# A minibinder against a phage tail assembly chaperone-like domain

A tryptophan on a short helix is the landmark of this site, with the binder's hydrophobic side chains gathered around it. It belongs to the target, a phage tail assembly chaperone-like domain-containing protein from Siovirus germanense.

Target sequence: MKVYQTDIDGYFIGEAIADVDPLDPSNMLIPAGCVEVTPIEVPDWAVLRWVSGEWVAEAIPQGVDWDAVPDIPASDAIRLKRNGLLSDSDWTQLADAPVDTAAWAVYRQALRDVTDQETFPDSVIWPEEPVT

Starting binder, 83 residues: SEKERRRKIFLMFYKELVRYLKENGKLSEELVKADSPEARERIFSAIYIVFRKDFGLPENKAMYLVSIVREYFDEFRASFLAQ

Predicted starting complex, target first:
């Protein structure tokens, strides 16, 4: 069964499939943050947001205001990259991941330790991903 | 919230980035084949260069924007492929 995924602020992210509980087929396993209501169609200048039980078309800015982008400190920018690389490698730590889990754990620890490098935050040596 | 701000910034720039990449013939093969974490990281590195060199953005803004492309990569890629 199709369900519709939202982020924490209600913005539509995409479709998902809800499965029945194999131990109770009359029960659906709806993922967190998903709704069953089919999204409305929106124009190109708008996006969908789930607000108070309904889809709402929210206008997006026309044109790009680069000054609206925060100029964050270098230390925060490095932490954002590190956190993204950790998030993208979480799957390698699952028990059934088809990779060298120990090698990926070493890589992930080196990621956590980038903020301990003597050159941080002026420069950082990023660890290389394990060979697959 | 920071999550809401990041989403709004993504919505502000992603169509212009997609248009730029298509008009300049950049990353088409890479975005079609984005089938591994390593392939995705090469895409993010290339997008960083686009922000820095082609759009002329400061290093820290470019890193912030790349973190947003990473967060919403599936939506960004789908938009690129739909064009």
């Amino acid at each position: 069964m199709k369900v519709y995924q939202t982020d924490i602020d209600g913005y539509f992210i995409g479709e998902a499939i809800a499965d029945v509980d194999p131990l109770d087929p009359s029960n659906m396993l709806i993922p967190a943050g998903c709704v069953e209501v089919t999204p409305i169609e929106v124009p190109d200048w708008a996006v969908l947001r789930w607000v108070s039980g309904e889809w709402v078309a929210e206008a997006i800015p026309q044109g790009v205001d680069w000054d609206a982008v925060p100029d964050i400190p270098a230390s925060d920018a490095i932490r954002l990259k590190r956190n993204g690389l950790l998030s993208d490698s979480d799957w390698t730590q699952l028990a059934d991941a088809p990779v060298d889990t120990a090698a990926w754990a070493v890589y992930r620890q080196a990621l956590r330790d980038v903020t301990d490098q003597e050159t941080f935050p002026d420069s950082v040596i990023w660890p290389e991903e394990p060979v697959t | 919230s920071e999550k809401e701000r990041r989403r709004k910034i993504f919505l502000m720039f992603y169509k212009e980035l997609v248009r730029y990449l298509k008009e300049n013939g950049k990353l088409s093969e890479e975005l079609v084949k984005a089938d591994s974490p390593e392939a995705r990281e090469r895409i993010f590195s290339a997008i960083y260069i686009v922000f820095r060199k082609d759009f002329g953005l400061p290093e820290n803004k470019a890193m912030y924007l790349v973190s947003i492309v990473r967060e919403y990569f599936d939506e960004f890629r789908a938009s690129f492929l739909a064009q």

All structures and binding outcomes here are computed, not measured. The tryptophan is the target's W66, and the binder meets the site mainly through its first, third and fourth helices. Each mutant is built on and compared with the reference, meaning the best design up to that point.

## Helix 4 and the target's W66 region

So here's the deal with L65Y: it is predicted to bind the target far worse. In the reference, L65 on binder helix 4 rests against the target's W66 and V69. With tyrosine there, no reliable binding arrangement emerges, perhaps because the larger, polar-tipped ring does not fit this hydrophobic spot.

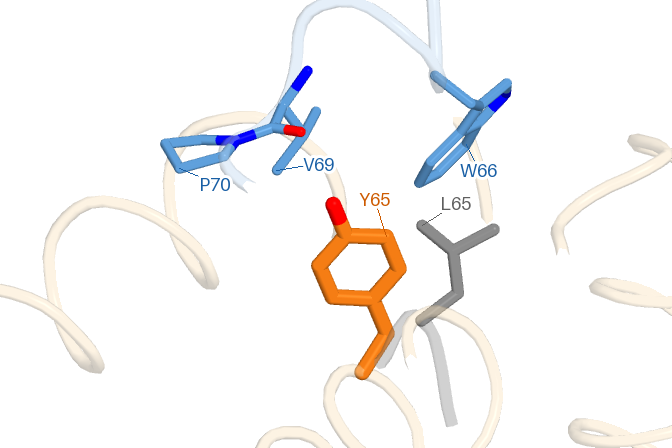
L65Y beside the target's W66, V69 and P70, with the old side chain gray, the new one orange and target residues blue. Throughout, dashed lines are the polar contacts of just the one model drawn; some don't hold up in repeat predictions, and the text doesn't count them.

Entry for E38H with K61L: a large predicted regression. E38, on binder helix 3, lies near the like-charged target E129. K61, on helix 4, hydrogen-bonds to the backbone of the target's W66 and V69 and lies along V69, P70 and D71. The mutant cannot be placed with confidence. Leucine cannot make those hydrogen bonds, a plausible cause, though the two changes are not separated.

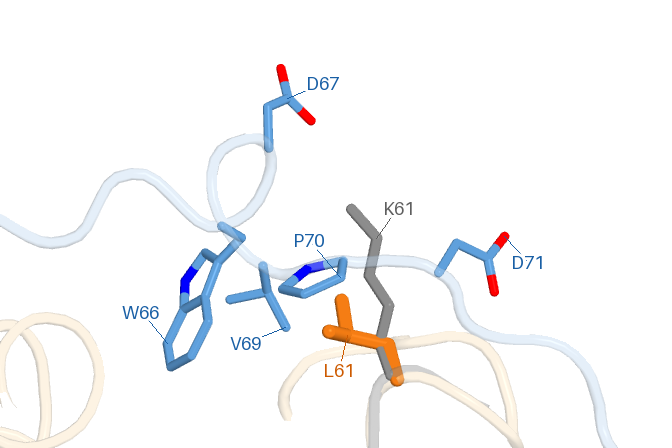
K61L laid onto the reference pose, near the target's W66, V69, P70 and D71.

Predicted engagement of the target by the N60L and Y64W mutant wanes sharply. On binder helix 4, N60 hydrogen-bonds to the target's I72 backbone and touches A74, while Y64 nestles against the target's P70, I72 and L80. The mutant's placement is uncertain. Either the missing amide or the bulkier ring could be responsible.

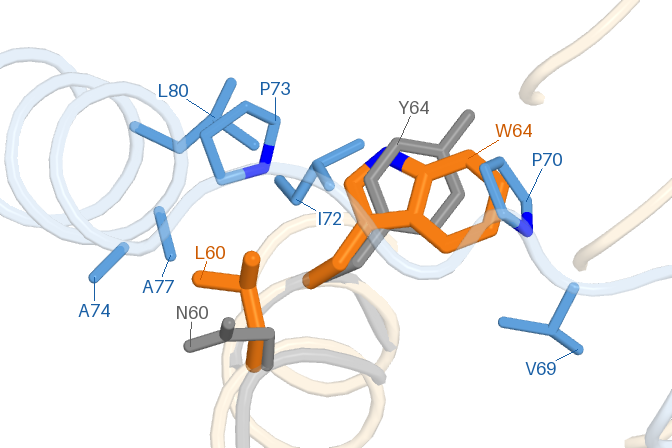
Y64W and N60L laid onto the reference pose, near the target's P70, I72, A74 and L80.

Logged: D74P. Predicted affinity for the target improves, and this mutant becomes the reference. Neither aspartate nor proline at this helix 4 position keeps steady contact with the target. Elsewhere, binder N60 gains contact with the target's A77 and binder E41 nears the like-charged E129, while helix 1 loses contacts with the target's I8, R49 and I60. These shifts do not explain the gain. Proline may act indirectly, by altering the shape of the helix.

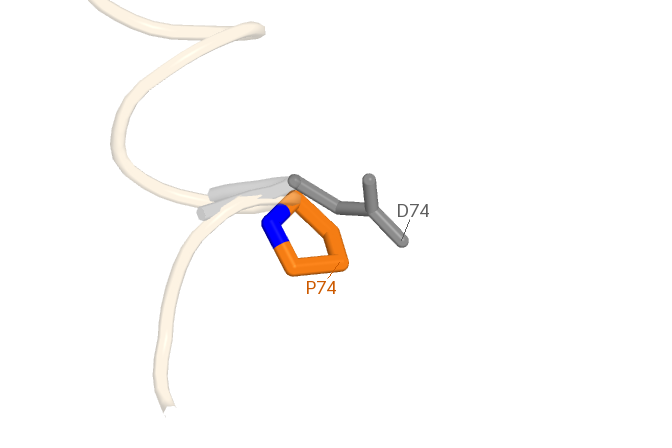
D74P with the old binder laid onto the new pose and no target residue close enough to draw.

## Across the interface to the target's D88

The modelled interaction between the target and the E16L and R70A mutant suffers badly. E16, on binder helix 1, touches the target's V64. R70, on helix 4, lies over the target's G84 and D88 and forms a salt bridge with D88. No dependable complex is found. Alanine has neither arginine's reach nor its charge, although E16L may also contribute.

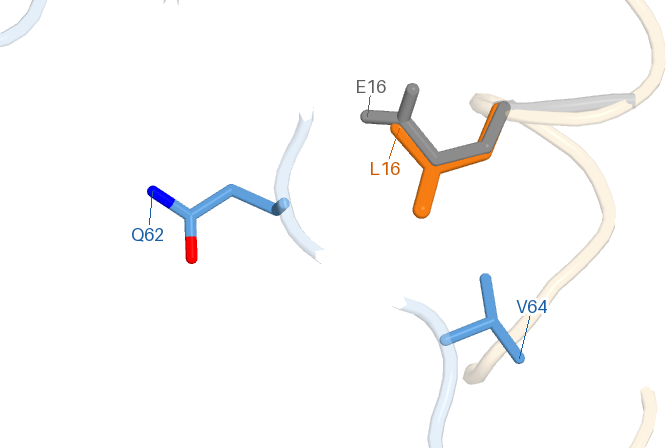
E16L laid onto the reference pose, near the target's Q62 and V64.

Against the target, the form carrying E41N and L65R is predicted to perform far worse than the reference. E41N removes a helix 3 charge near the target's E129, while L65R brings a long, charged side chain to the target's W66 and V69. The pose becomes uncertain. Burying a charge is the likelier problem, but the pair leaves this unproven.

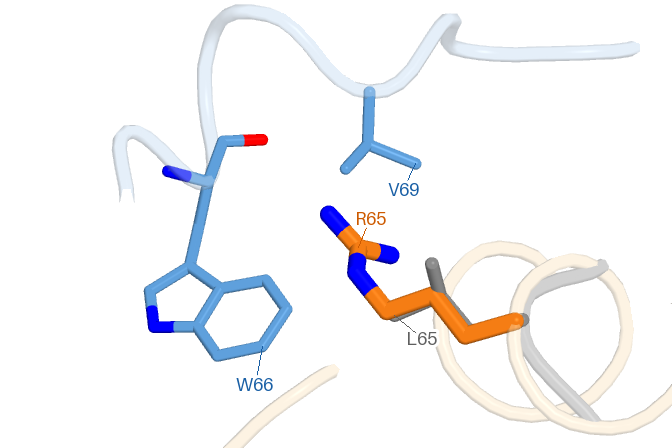
L65R laid onto the reference pose, beside the target's W66 and V69.

Here's the deal with R70H: computed binding is far worse. Histidine still hydrogen-bonds to the target's D88, but arginine's salt bridge and its contact with G84 are gone. A new salt bridge from binder R7 to the target's D7 does not make up for the change. A short, mostly neutral donor seems a poor substitute for a long cation.

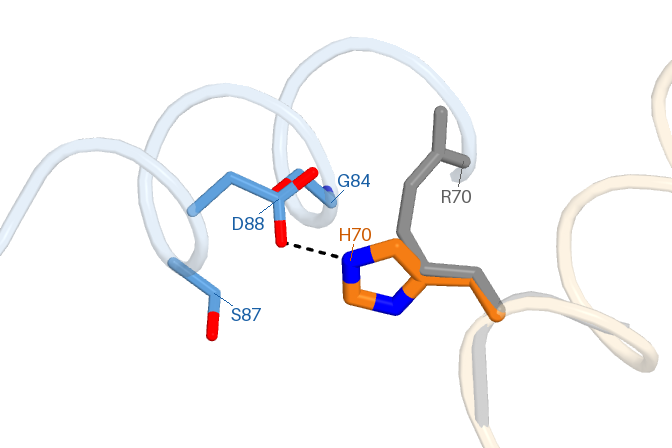
R70H near the target's G84, S87 and D88, with the old binder laid onto the new pose.

Entry for R70N: a steep predicted regression from the reference. The binder adopts a different pose, with the asparagine against the target's I72 instead of G84 and D88. This suggests that the arginine helps fix the binder's position on the target.

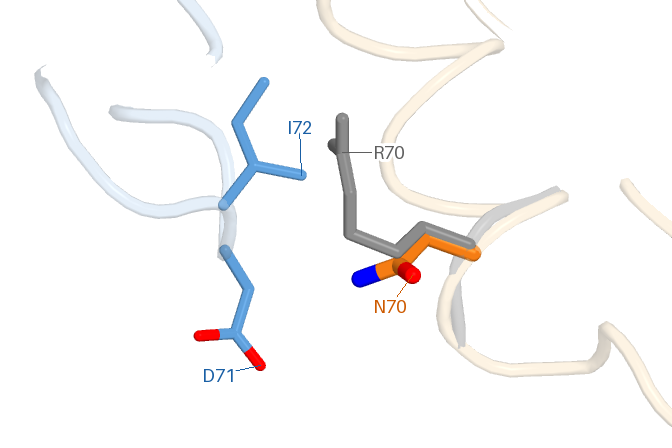
R70N near the target's D71 and I72, with the old binder laid onto the new pose.

With S67R, predicted engagement falls off steeply. The small serine on binder helix 4 sits against the target's L80, and the arginine mutant finds no convincing placement. Arginine may be too long here, and its charge may be unwelcome near the target's K81.

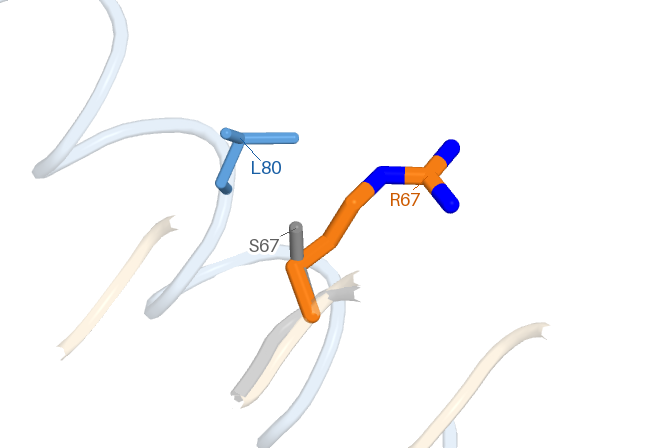
S67R laid onto the reference pose, beside the target's L80.

Logged: F51L with R70E. Predicted affinity worsens greatly. Binder F51, on helix 3, touches the target's W66, and R70 pairs with the target's D88, but neither replacement holds a steady contact. Binder I9 and N60 also let go of the target's P70 and A74, respectively. Glutamate would be expected to repel D88, so the cost of the smaller leucine cannot be judged separately.

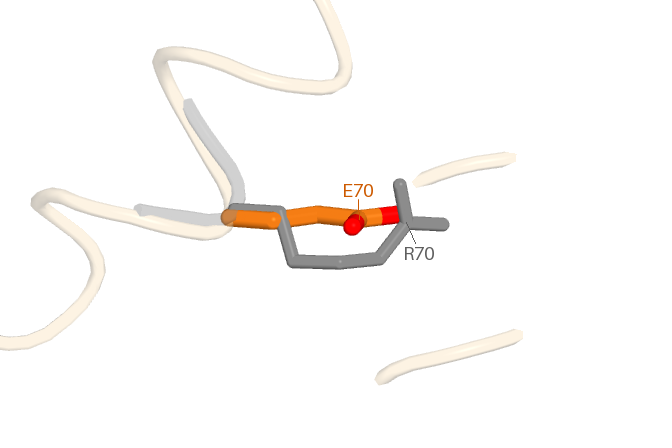
R70E with the old binder laid onto the new pose and no target residue close enough to draw.

## Around the target's W66 and V69

The predicted interaction suffers heavily in the L65F and S67T mutant. Phenylalanine adds bulk where leucine meets the target's W66 and V69, and threonine adds a methyl group where serine meets the target's L80. No trustworthy pose results. The resemblance to L65Y points to the ring, without clearing threonine.

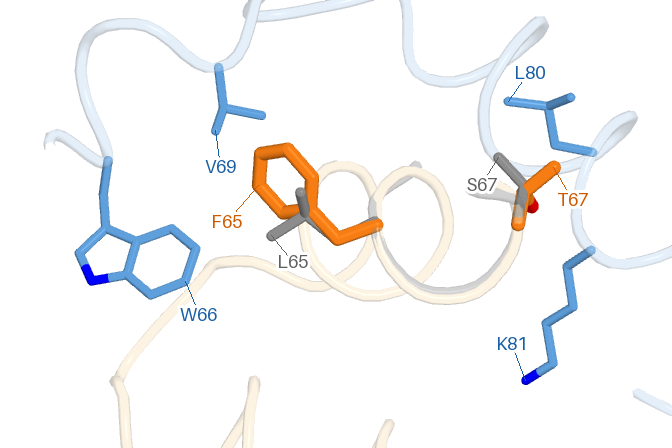
L65F and S67T laid onto the reference pose, near the target's W66, V69, L80 and K81.

Against the target, E38H with L65Q is expected to perform far worse than the reference. Binder E38 has no steady target contact in the current reference, whereas L65 still lies on the target's W66 and V69. The mutant's position is unresolved. A polar amide in that greasy spot is the natural suspect, though E38H is never tested alone.

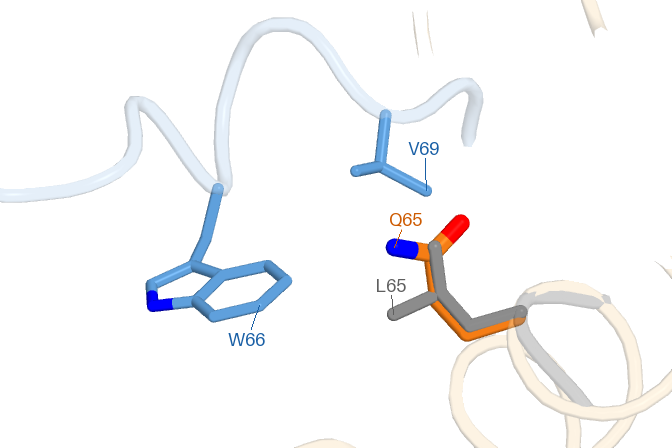
L65Q laid onto the reference pose, beside the target's W66 and V69.

The deal with K61Y is that it binds far worse in the prediction. Lysine runs along the target's V69 and D71 and donates hydrogen bonds to the backbone of W66 and V69. The tyrosine mutant yields no reliable complex. Like leucine, tyrosine lacks the charged amine on a flexible stalk that backbone carbonyls here appear to need.

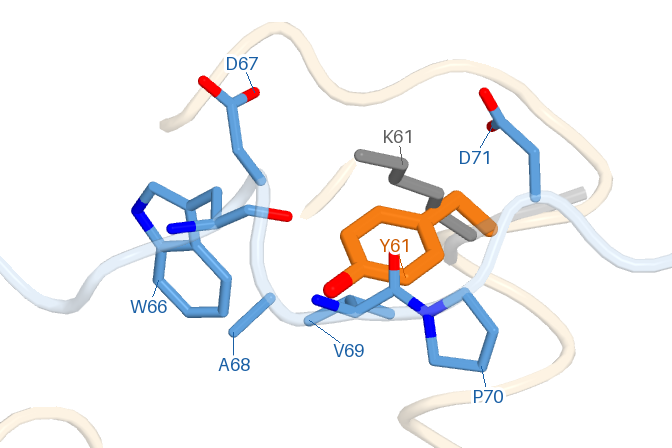
K61Y laid onto the reference pose, near the target's W66, V69 and D71.

Entry for F51W: a major regression in computed binding. Phenylalanine sits against the target's W66, but the larger tryptophan only grazes it. Binder F13 also loses W66, and binder I9 and E16 lose the target's P70 and V64. Binder R7 and E41 gain contacts with the target's D7 and L85, but the extra bulk seems to disrupt the hydrophobic cluster.

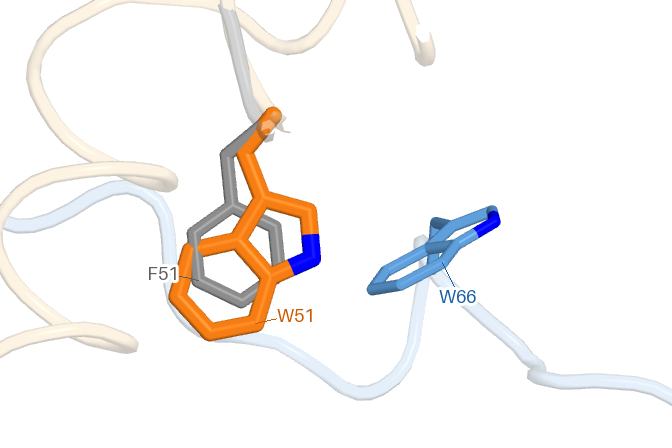
F51W beside the target's W66, with the old binder laid onto the new pose.

Predicted engagement by the L65V mutant stays about the same, and the reference is kept. Valine retains the contact with the target's V69 and gives up the one with W66. Binder position 65 apparently needs a modest aliphatic side chain more than it needs to reach the tryptophan.

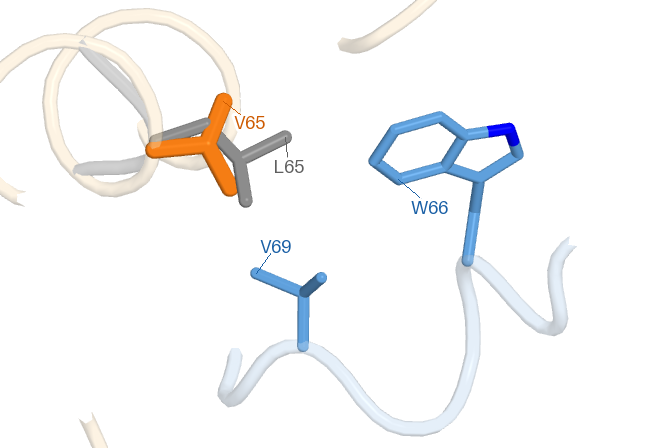
L65V near the target's W66 and V69, with the old binder laid onto the new pose.

## The charged margins

Logged: E41S with S67D. Predicted affinity improves, and both changes join D74P in the reference. On binder helix 3, serine replaces a like-charge encounter with a hydrogen bond to the target's E129. The new aspartate on helix 4 keeps serine's contact with the target's L80. Binder N60 trades the target's A74 and A77 for a hydrogen bond to D71, and binder M63 gains the target's I78. Relief of repulsion is a reasonable explanation, but neither change is isolated.

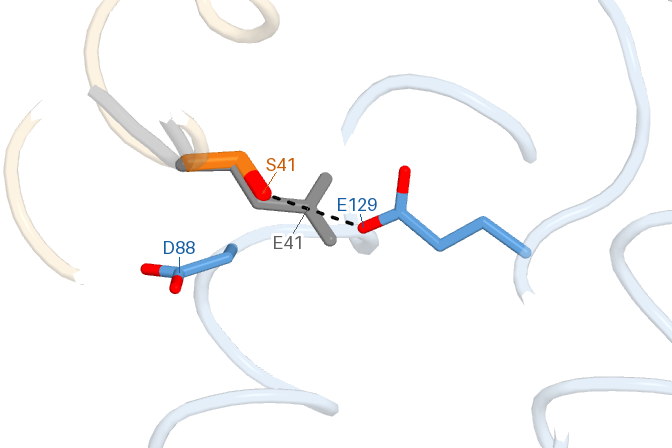
E41S near the target's D88 and E129, with the old binder laid onto the new pose.

The modelled interaction benefits from R7K with Y48E, and both are carried forward. On binder helix 1, arginine only brushes the target's I8 and D9, whereas lysine forms salt bridges with D7 and D9 and rests on Y11. On helix 3, a tyrosine with no steady contact becomes a glutamate that lies against the target's K81 and pairs with its charge. Binder A78 also reaches the target's I13. Both changes add complementary charge pairs, so either or both may account for the gain.

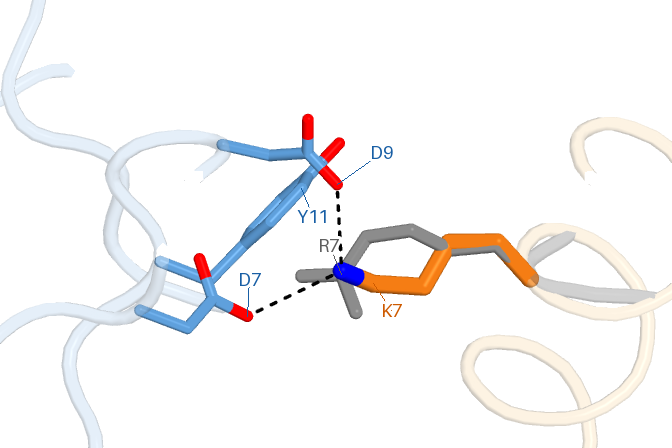
R7K near the target's D7, D9 and Y11, with the old binder laid onto the new pose.

## Helix 1 and the target's P70

Against the target, the I9L and F13Q form is predicted to perform worse than the reference. Binder position 9 shifts from the target's P70 to A68. Binder F13 lies against the target's V64 and W66, whereas glutamine merely skims V64 and D65. Binder M12, K15 and A78 also lose the target's V64, V47 and I13, respectively. Removing the ring probably loosens the hydrophobic patch, though I9L may share the blame.

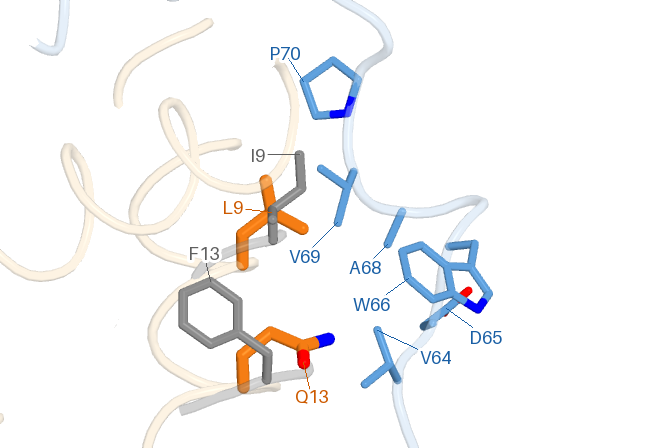
I9L and F13Q near the target's V64, D65, W66, A68 and P70.

Here's the deal with I9E and R70F together: predicted binding is far worse. Glutamate puts a charge where isoleucine meets the target's P70, and phenylalanine cannot form arginine's salt bridge with the target's D88. The mutant has no well-defined placement. This fits the other replacements of R70, leaving the effect of I9E unknown.

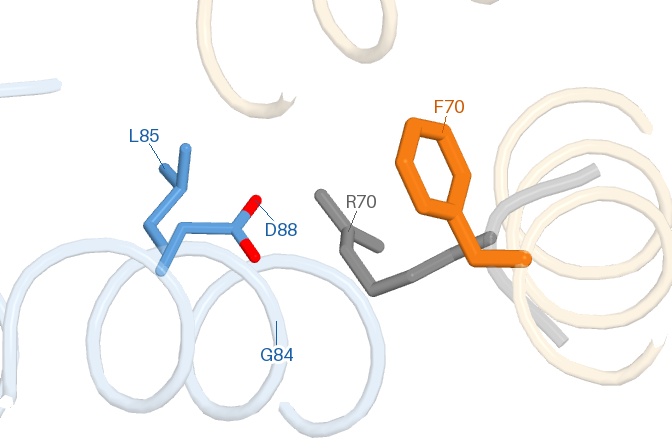
R70F near the target's G84, L85 and D88.

## What the target wants

The best design carries R7K, E41S, Y48E, S67D and D74P. It is predicted to bind far better than the start, with a confidently modelled interface.

Final binder: SEKERRKKIFLMFYKELVRYLKENGKLSEELVKADSPEARSRIFSAIEIVFRKDFGLPENKAMYLVDIVREYFPEFRASFLAQ

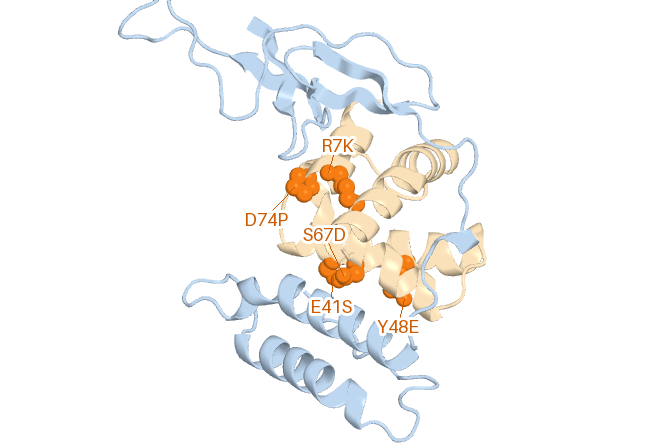
The whole final complex, with the target pale blue, the binder pale orange and side chains that differ from the start as orange spheres.

The predictions favor keeping the hydrophobic cluster around the target's W66, formed by binder F13, F51, F55, L57 and L65. Position 51 does better with phenylalanine than tryptophan. Position 65 accepts leucine or valine, while every mutant with an aromatic, polar or charged residue there fares far worse.

They also favor two long cations on binder helix 4: K61 for the target's backbone at W66 and V69, and R70 for the target's D88. No tested replacement preserves predicted binding at either. Binder N60 and Y64, which meet the target around I72, are worth keeping, though they are only tested together.

At the margins, the predictions favor matching the target's charges, on evidence from paired changes: binder K7 toward the target's D7 and D9, binder E48 toward K81, and a neutral binder S41 toward E129. Binder position 67, beside the target's L80, accommodates serine or aspartate but not arginine. Proline at binder position 74 is favored for reasons the contacts leave open. The main things to avoid are extra bulk or polarity around the target's W66 and the loss of either helix 4 cation.